The target is a DUF6415 family natural product biosynthesis protein from Actinomycetes, or possibly one domain of it.

Target sequence: MRASTRLVLAEEEPEKLFEGAELEKLQETFREHLEALIPAVRDRAYVLPQRSADRTRALAGVAEAKNRLRLGNGDTDRVRGAVAVRLAWSVKNLCGHYERLAPR

Starting antibody Fv, numbered sequentially along each chain: VH: EVKLVESGGGLVQPGGSLSLSCAASGFTFSDYAMTWVRQPPGKALEWLALIQSKAQGETTEYSASVKGRFTISRDNSQSILYLQMNALRAEDSATYYCTRFRVDTGAFDYWGQGTTLTVSS VL: DIQMTQSPASLSVSVGETVTITCRATKNIHRWLAWYQQKQGRSPQLLVYAADILADGVPSRFSGSGSGTQFSLRINSLQSEDFGNYYCQHDVTGPITFGGGTKLEIK

All structures and binding outcomes below are computed predictions, not measurements.

Trial 1 combines VH G106Y with VL D91Q. VH Gly106, in CDR-H3, grazes target Arg42, while VL Asp91, in CDR-L3, forms salt bridges with target Arg42 and Lys66 and a backbone hydrogen bond to Arg42. The modeled complex suggests that the pair greatly loosens binding relative to the starting sequence. No reliable pose emerges. Crowding by tyrosine and loss of the acidic charge are both plausible causes.

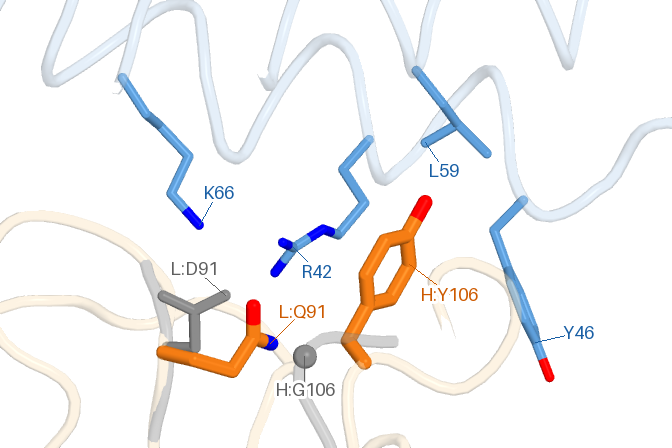
VL D91Q and VH G106Y are overlaid on the parent pose near target Arg42 and Lys66, with old side chains gray, new ones orange and target residues blue. Only one of the repeated predictions is pictured each time, with dashes for its possible hydrogen bonds; a bond that most other predictions lack is treated as absent in the text.

Trial 2 tests VH D104G with VL Y49D. VH Asp104, in CDR-H3, is salt-bridged to target Arg55, and framework VL Tyr49 brushes target Tyr46. For this variant, binding probably improves, and it becomes the parent sequence. Gly104 lies loosely against target Arg42, Tyr46, Arg55 and Leu59, Asp49 makes no stable contact, and VL Ile53 stops packing on Tyr46. These contacts do not explain the gain, and neither mutation can be credited alone.

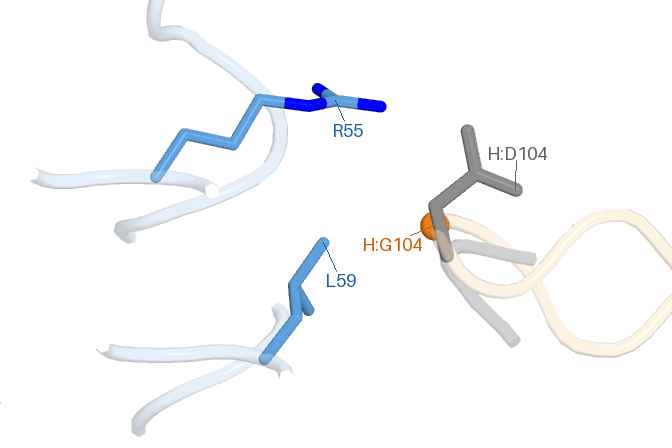
VH D104G is shown with target Arg55 and Leu59.

Trial 3 introduces VH Q52R/E58G/G104D. In CDR-H2, Gln52 skims target Ala63 and Glu58 has no steady partner, while Gly104 makes only the light contacts just described. The triple mutation is flagged as a possible affinity gain and is carried forward. Arg52 packs on Ala63, and Gly58 stays clear of the target. The restored Asp104 packs against Arg55 and renews their salt bridge, and the backbones of VH Asp104 and Val103 hydrogen-bond to Arg42. VH Thr59 also packs on target Asn67, although VH Arg102 sits near the like-charged Arg55. The renewed charge pairing may help, but its share is not isolated.

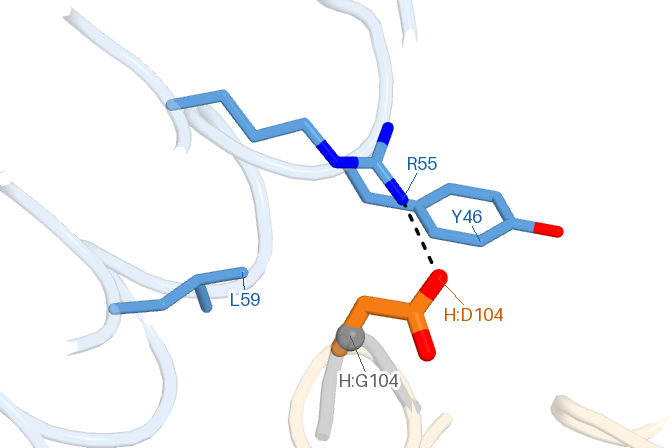
VH G104D is shown with target Tyr46, Arg55 and Leu59.

Trial 4 makes VH V103T/G106R. Both positions meet target Arg42, Val103 through a backbone hydrogen bond and Gly106 only slightly. The predicted binding outlook is strongly negative, with no dependable pose. Arginine would add bulk and positive charge beside Arg42, though the threonine may also contribute.

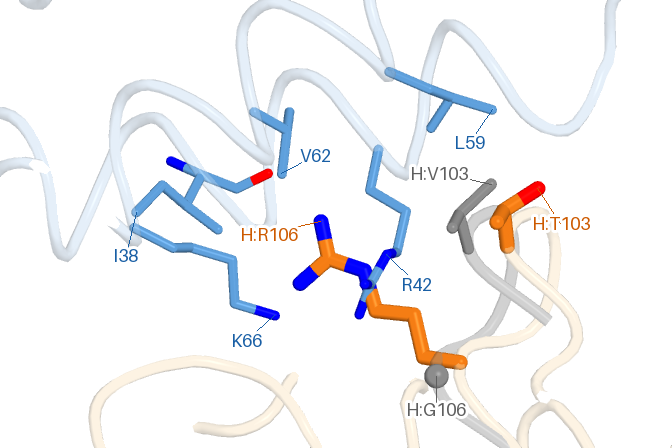
VH V103T/G106R is overlaid on the parent pose among target Ile38, Arg42, Leu59, Val62 and Lys66.

Trial 5 tests VL H30V. This CDR-L1 histidine rests on target Pro39, Ala40 and Asp43 and hydrogen-bonds to Asp43. The computed binding call is a large loss, and the variant cannot be placed with confidence. Valine has neither a flat ring nor a polar group, so it probably gives up both the fit against this helix and the hydrogen bond.

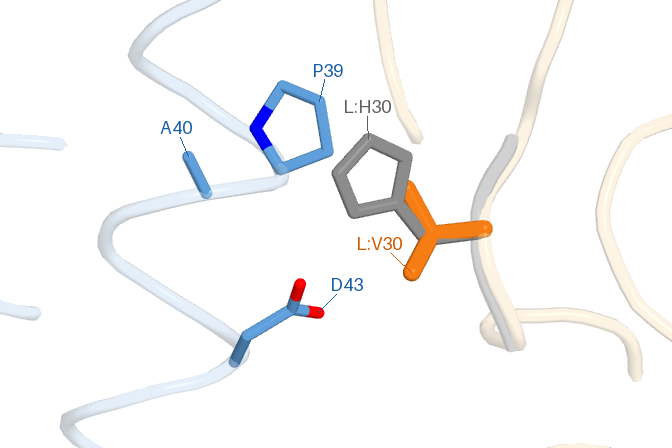
VL H30V is overlaid on the parent pose beside target Pro39, Ala40 and Asp43.

Trial 6 makes VL K27Y, replacing a CDR-L1 lysine that forms a salt bridge with target Glu35. The prediction suggests much poorer binding. The complex has no well-defined pose, which may mean that this charge pair helps anchor VL or that an aromatic ring fits badly here.

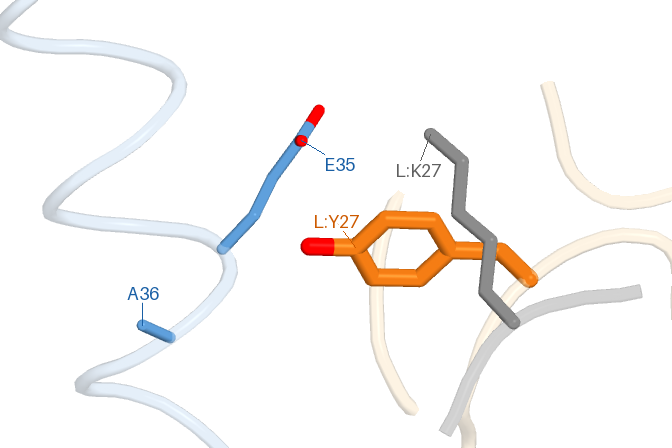
VL K27Y is shown with target Glu35 and Ala36.

Trial 7 pairs VH R52L with VL H30K. VH Arg52 lies against target Ala63, and VL His30 covers target Pro39, Ala40 and Asp43. Modeling suggests that these mutations markedly weaken binding versus the parent sequence. No trustworthy pose results. Lysine could in principle pair with Asp43 but would not reproduce the packing of the histidine ring. That reading agrees with trial 5, although R52L is not excluded as a cause.

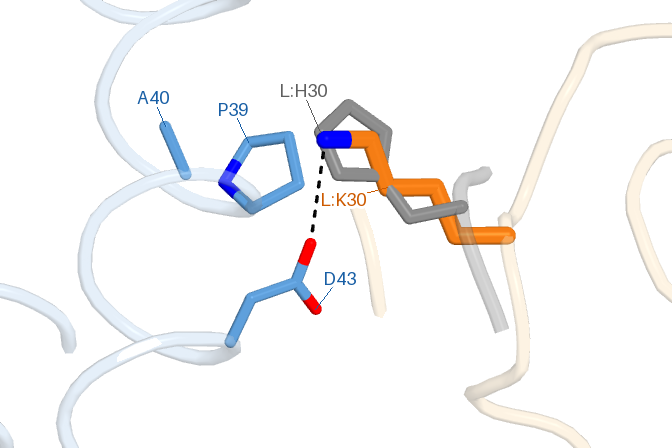
VL H30K is shown with target Pro39, Ala40 and Asp43.

Trial 8 tests VH G106L alone, at the glycine that grazes target Arg42. For this variant, binding probably deteriorates sharply, and the pose is unresolved. The likely reason is that the position has little room for a side chain, or that CDR-H3 needs a backbone conformation that favors glycine.

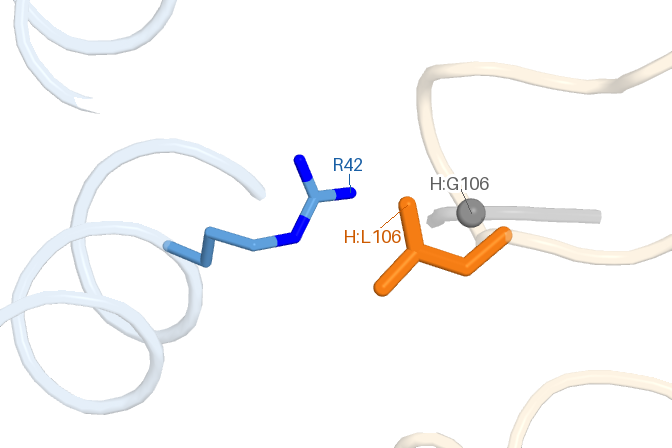
VH G106L is shown with target Arg42.

Trial 9 combines VH T105W/G106Q with VL I53W. VH Thr105 packs on target Tyr46, VL Ile53 in CDR-L2 brushes the same ring, and VH Gly106 borders Arg42. The set is flagged for a possible large affinity loss, with no convincing pose. All three mutations add volume around one helix face and may overfill it. Trial 8 suggests that replacing the glycine could be enough.

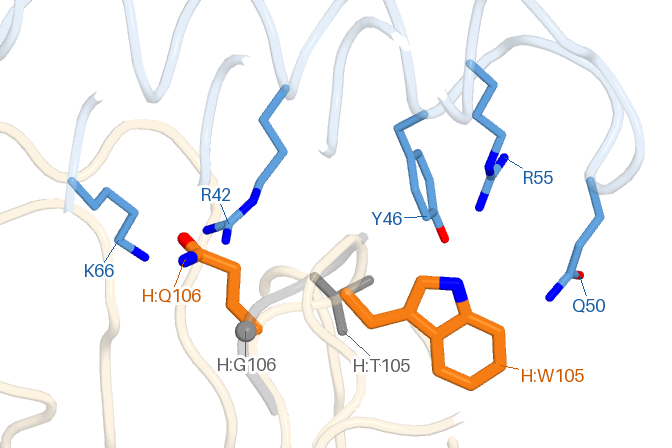
VH T105W/G106Q is overlaid on the parent pose near target Arg42, Tyr46, Gln50, Arg55 and Lys66.

Trial 10 makes VH D104W. The aspartate packs and pairs with target Arg55, and its backbone bonds to Arg42. The modeled outlook for binding is decidedly negative, and no firm pose is found. Glycine was accommodated here in trial 2 without a salt bridge, so the bulk of the indole is a likelier cause than the lost charge alone.

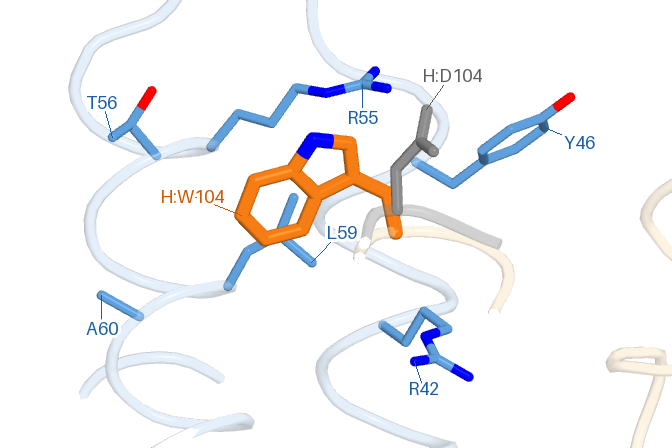
VH D104W is overlaid on the parent pose among target Arg42, Tyr46, Arg55, Thr56, Leu59 and Ala60.

Trial 11 tests VH G106S, again at the glycine bordering target Arg42. The predicted binding call is a loss. Ser106 and the VH Thr105 backbone both gain hydrogen bonds to Arg42. However, VH Val103 loses its own bond to Arg42, VH Thr59 no longer packs on Asn67, and VL Trp32 loses a bond to the target Pro39 backbone. Even a small side chain appears to shift the interface, at a cost the new bonds do not repay.

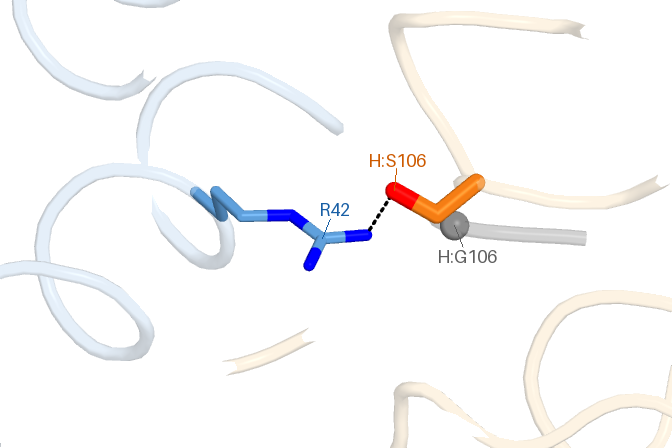
VH G106S is shown with target Arg42.

Trial 12 joins VH D104F with VL H30D. VH Asp104 engages target Arg55 and Arg42, and VL His30 packs on Pro39, Ala40 and Asp43, hydrogen-bonding to the last. The calculation points to far poorer binding and yields no credible pose. Either mutation could be responsible, since phenylalanine brings aromatic bulk to position 104 and Asp30 would face the like charge of target Asp43.

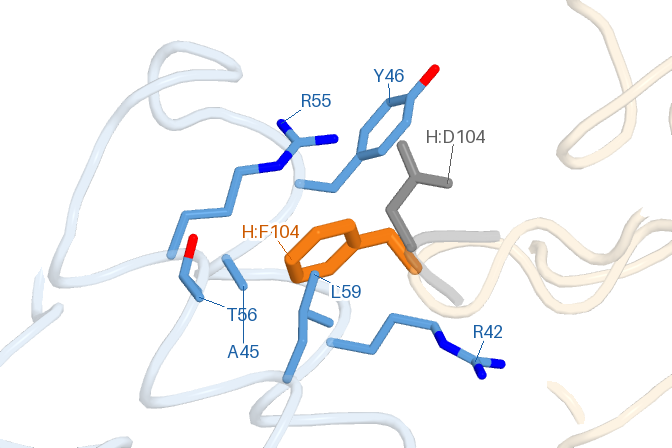
VH D104F is overlaid on the parent pose near target Arg42, Tyr46, Arg55 and Leu59.

Trial 13 makes VH R52P, removing the arginine that packs on target Ala63. The modeled complex suggests essentially no change in binding, and the parent sequence is kept. Pro52 has no persistent target contact. VH Thr59 trades its packing on target Asn67 for a backbone hydrogen bond, and VH Glu61 also bonds to Asn67. The Arg52 contact therefore seems dispensable, perhaps because nearby residues compensate.

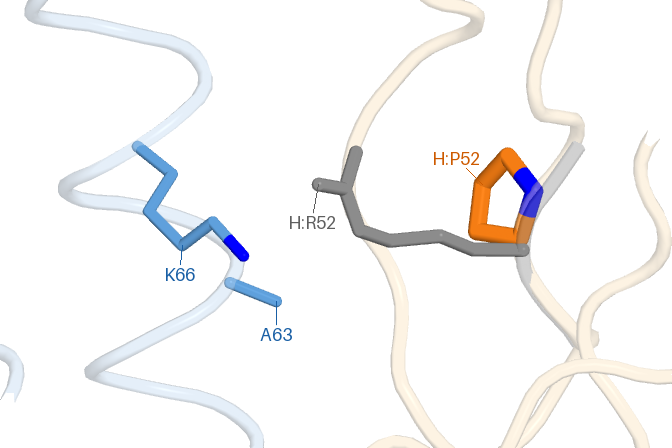
VH R52P is shown with target Ala63 and Lys66.

Trial 14 tests VL W32Y. This CDR-L1 tryptophan spans target Pro39, Arg42, Asp43 and Tyr46, hydrogen-bonding to Asp43 and the Pro39 backbone. With tyrosine, binding probably deteriorates. Tyr32 still bonds to Asp43 and reaches the backbones of Arg42 and Asp43, but it packs only on Arg42. VL Arg31 now lies against Tyr46, and VL His30 loses its packing on Ala40. The broad coverage of the indole seems to matter more than the added polar contacts.

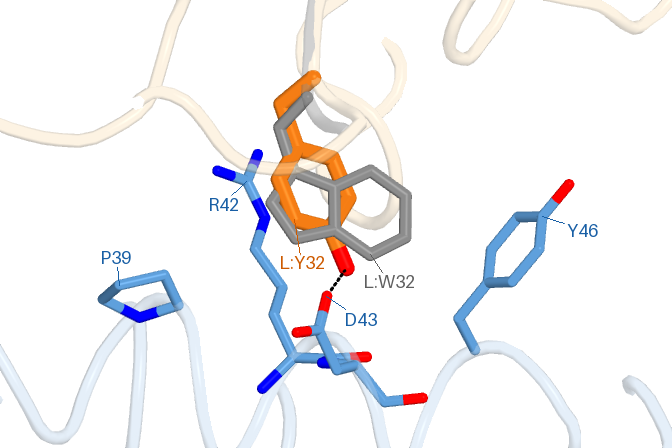
VL W32Y is shown with target Pro39, Arg42, Asp43 and Tyr46.

Trial 15 makes VH F101L, at a CDR-H3 position with no steady target contact. The mutation is flagged as a possible affinity gain, and the variant becomes the parent sequence. Leu101 also stays off the target, but other contacts rearrange. The backbone hydrogen bonds to Arg42 from VH Val103 and Asp104 give way to one from Thr105, and VH Gln56 packs on Ala63. VL Asp91 loses its salt bridge with Arg42 and gains a backbone bond to Lys66. The effect is presumably indirect, with the smaller side chain letting CDR-H3 settle differently.

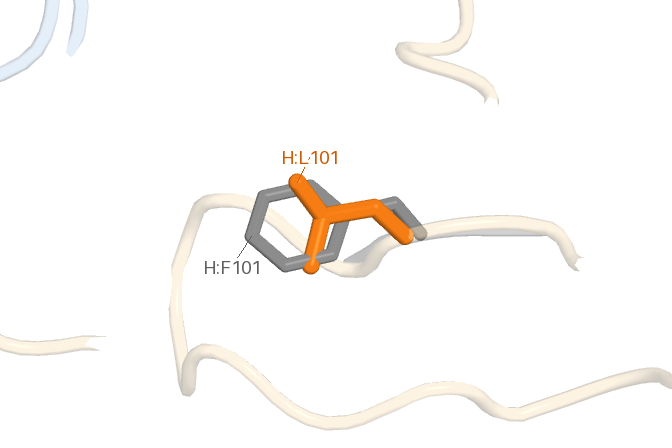
VH F101L is shown, with no target residue near enough to be drawn.

Trial 16 tests VH T105I. The threonine packs on target Tyr46 and now bonds to Arg42 through its backbone. The computed binding outlook is strongly negative. Ile105 keeps the Tyr46 packing but loses the hydrogen bond. Because that bond comes from the main chain, the larger, nonpolar side chain probably acts by displacing the loop.

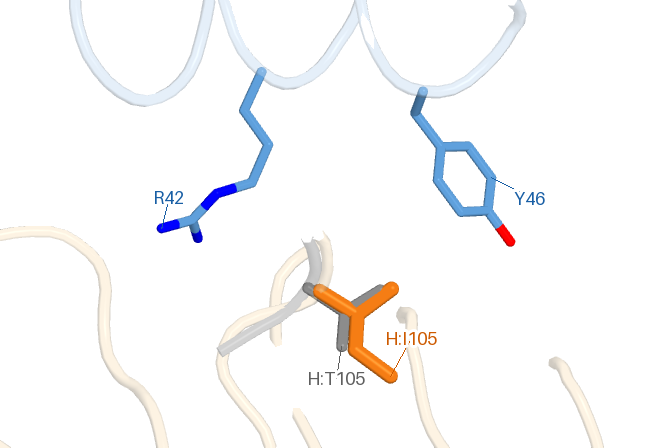
VH T105I is shown with target Arg42 and Tyr46.

Trial 17 combines VH T59Y/G106E with VL T93A. VH Thr59, in CDR-H2, packs on target Asn67, VH Gly106 borders Arg42, and VL Thr93, in CDR-L3, contacts Glu35, Ile38 and Leu69. The predicted call is a large loss of binding. Tyr59 spreads over target Ala63, Glu64 and Asn67, and Glu106 forms a salt bridge with Lys66. VH Asp104 packs on Tyr46, and VH Arg102 is no longer close to Arg55. Ala93, however, retains only Glu35. The lost hydrophobic packing and the replaced glycine may outweigh the new contacts, but their effects cannot be separated.

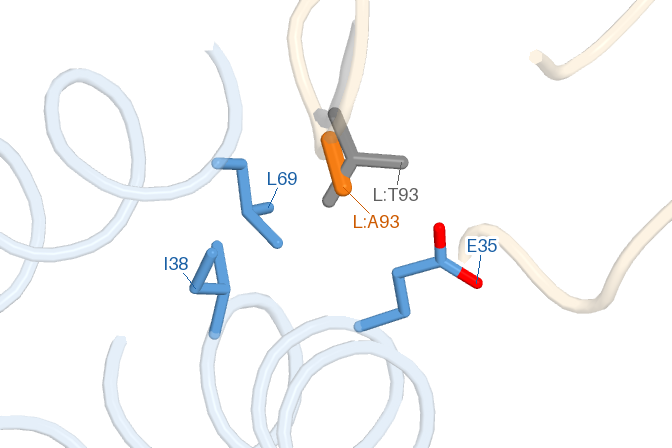
VL T93A is shown with target Glu35, Ile38 and Leu69.

The best design overall comes from trial 15 and carries VH Q52R/E58G/F101L and VL Y49D. It has a confidently modeled interface and is predicted to bind far better than the starting Fv.

Final sequence: VH: EVKLVESGGGLVQPGGSLSLSCAASGFTFSDYAMTWVRQPPGKALEWLALIRSKAQGGTTEYSASVKGRFTISRDNSQSILYLQMNALRAEDSATYYCTRLRVDTGAFDYWGQGTTLTVSS VL: DIQMTQSPASLSVSVGETVTITCRATKNIHRWLAWYQQKQGRSPQLLVDAADILADGVPSRFSGSGSGTQFSLRINSLQSEDFGNYYCQHDVTGPITFGGGTKLEIK

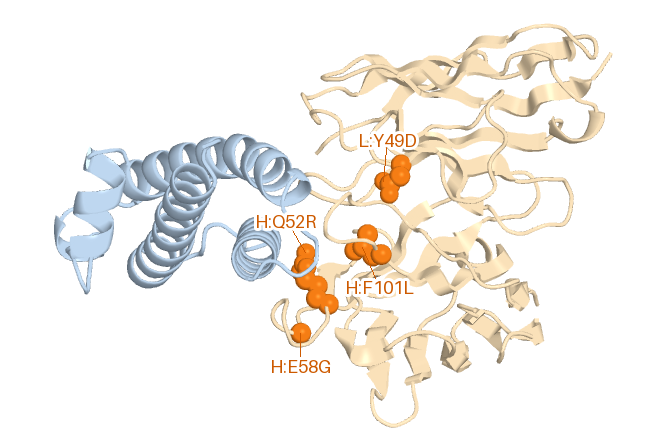
The final complex is shown with the target pale blue, the Fv pale orange and side chains that differ from the start as orange spheres.

The predictions favor a binder that covers the target helix from Glu35 to Tyr46 closely. VL supplies a lysine at 27 for Glu35, a histidine at 30 and a tryptophan at 32 for the surface around Pro39 and Asp43. In CDR-L3, Val92 rests on Pro39, Thr93 reaches Ile38 and Leu69, and acidic Asp91 pairs with Lys66, although none of these three is tested alone.

In VH, the predictions favor compact CDR-H3 residues that bring the backbone up to target Arg42: aspartate at 104 facing Arg55, threonine at 105 against Tyr46, and glycine at 106. VH Thr59 and Glu61 extend the interface to target Asn67 and Arg70, while position 52 is more permissive. The changes to avoid are aromatic bulk at VH 104, enlargement of VH 105, any side chain at VH 106, and replacement of VL Lys27, His30 or Trp32. The retained mutations lie at the margins of the interface or outside it, so the predictions favor keeping the central contacts and adjusting the residues around them.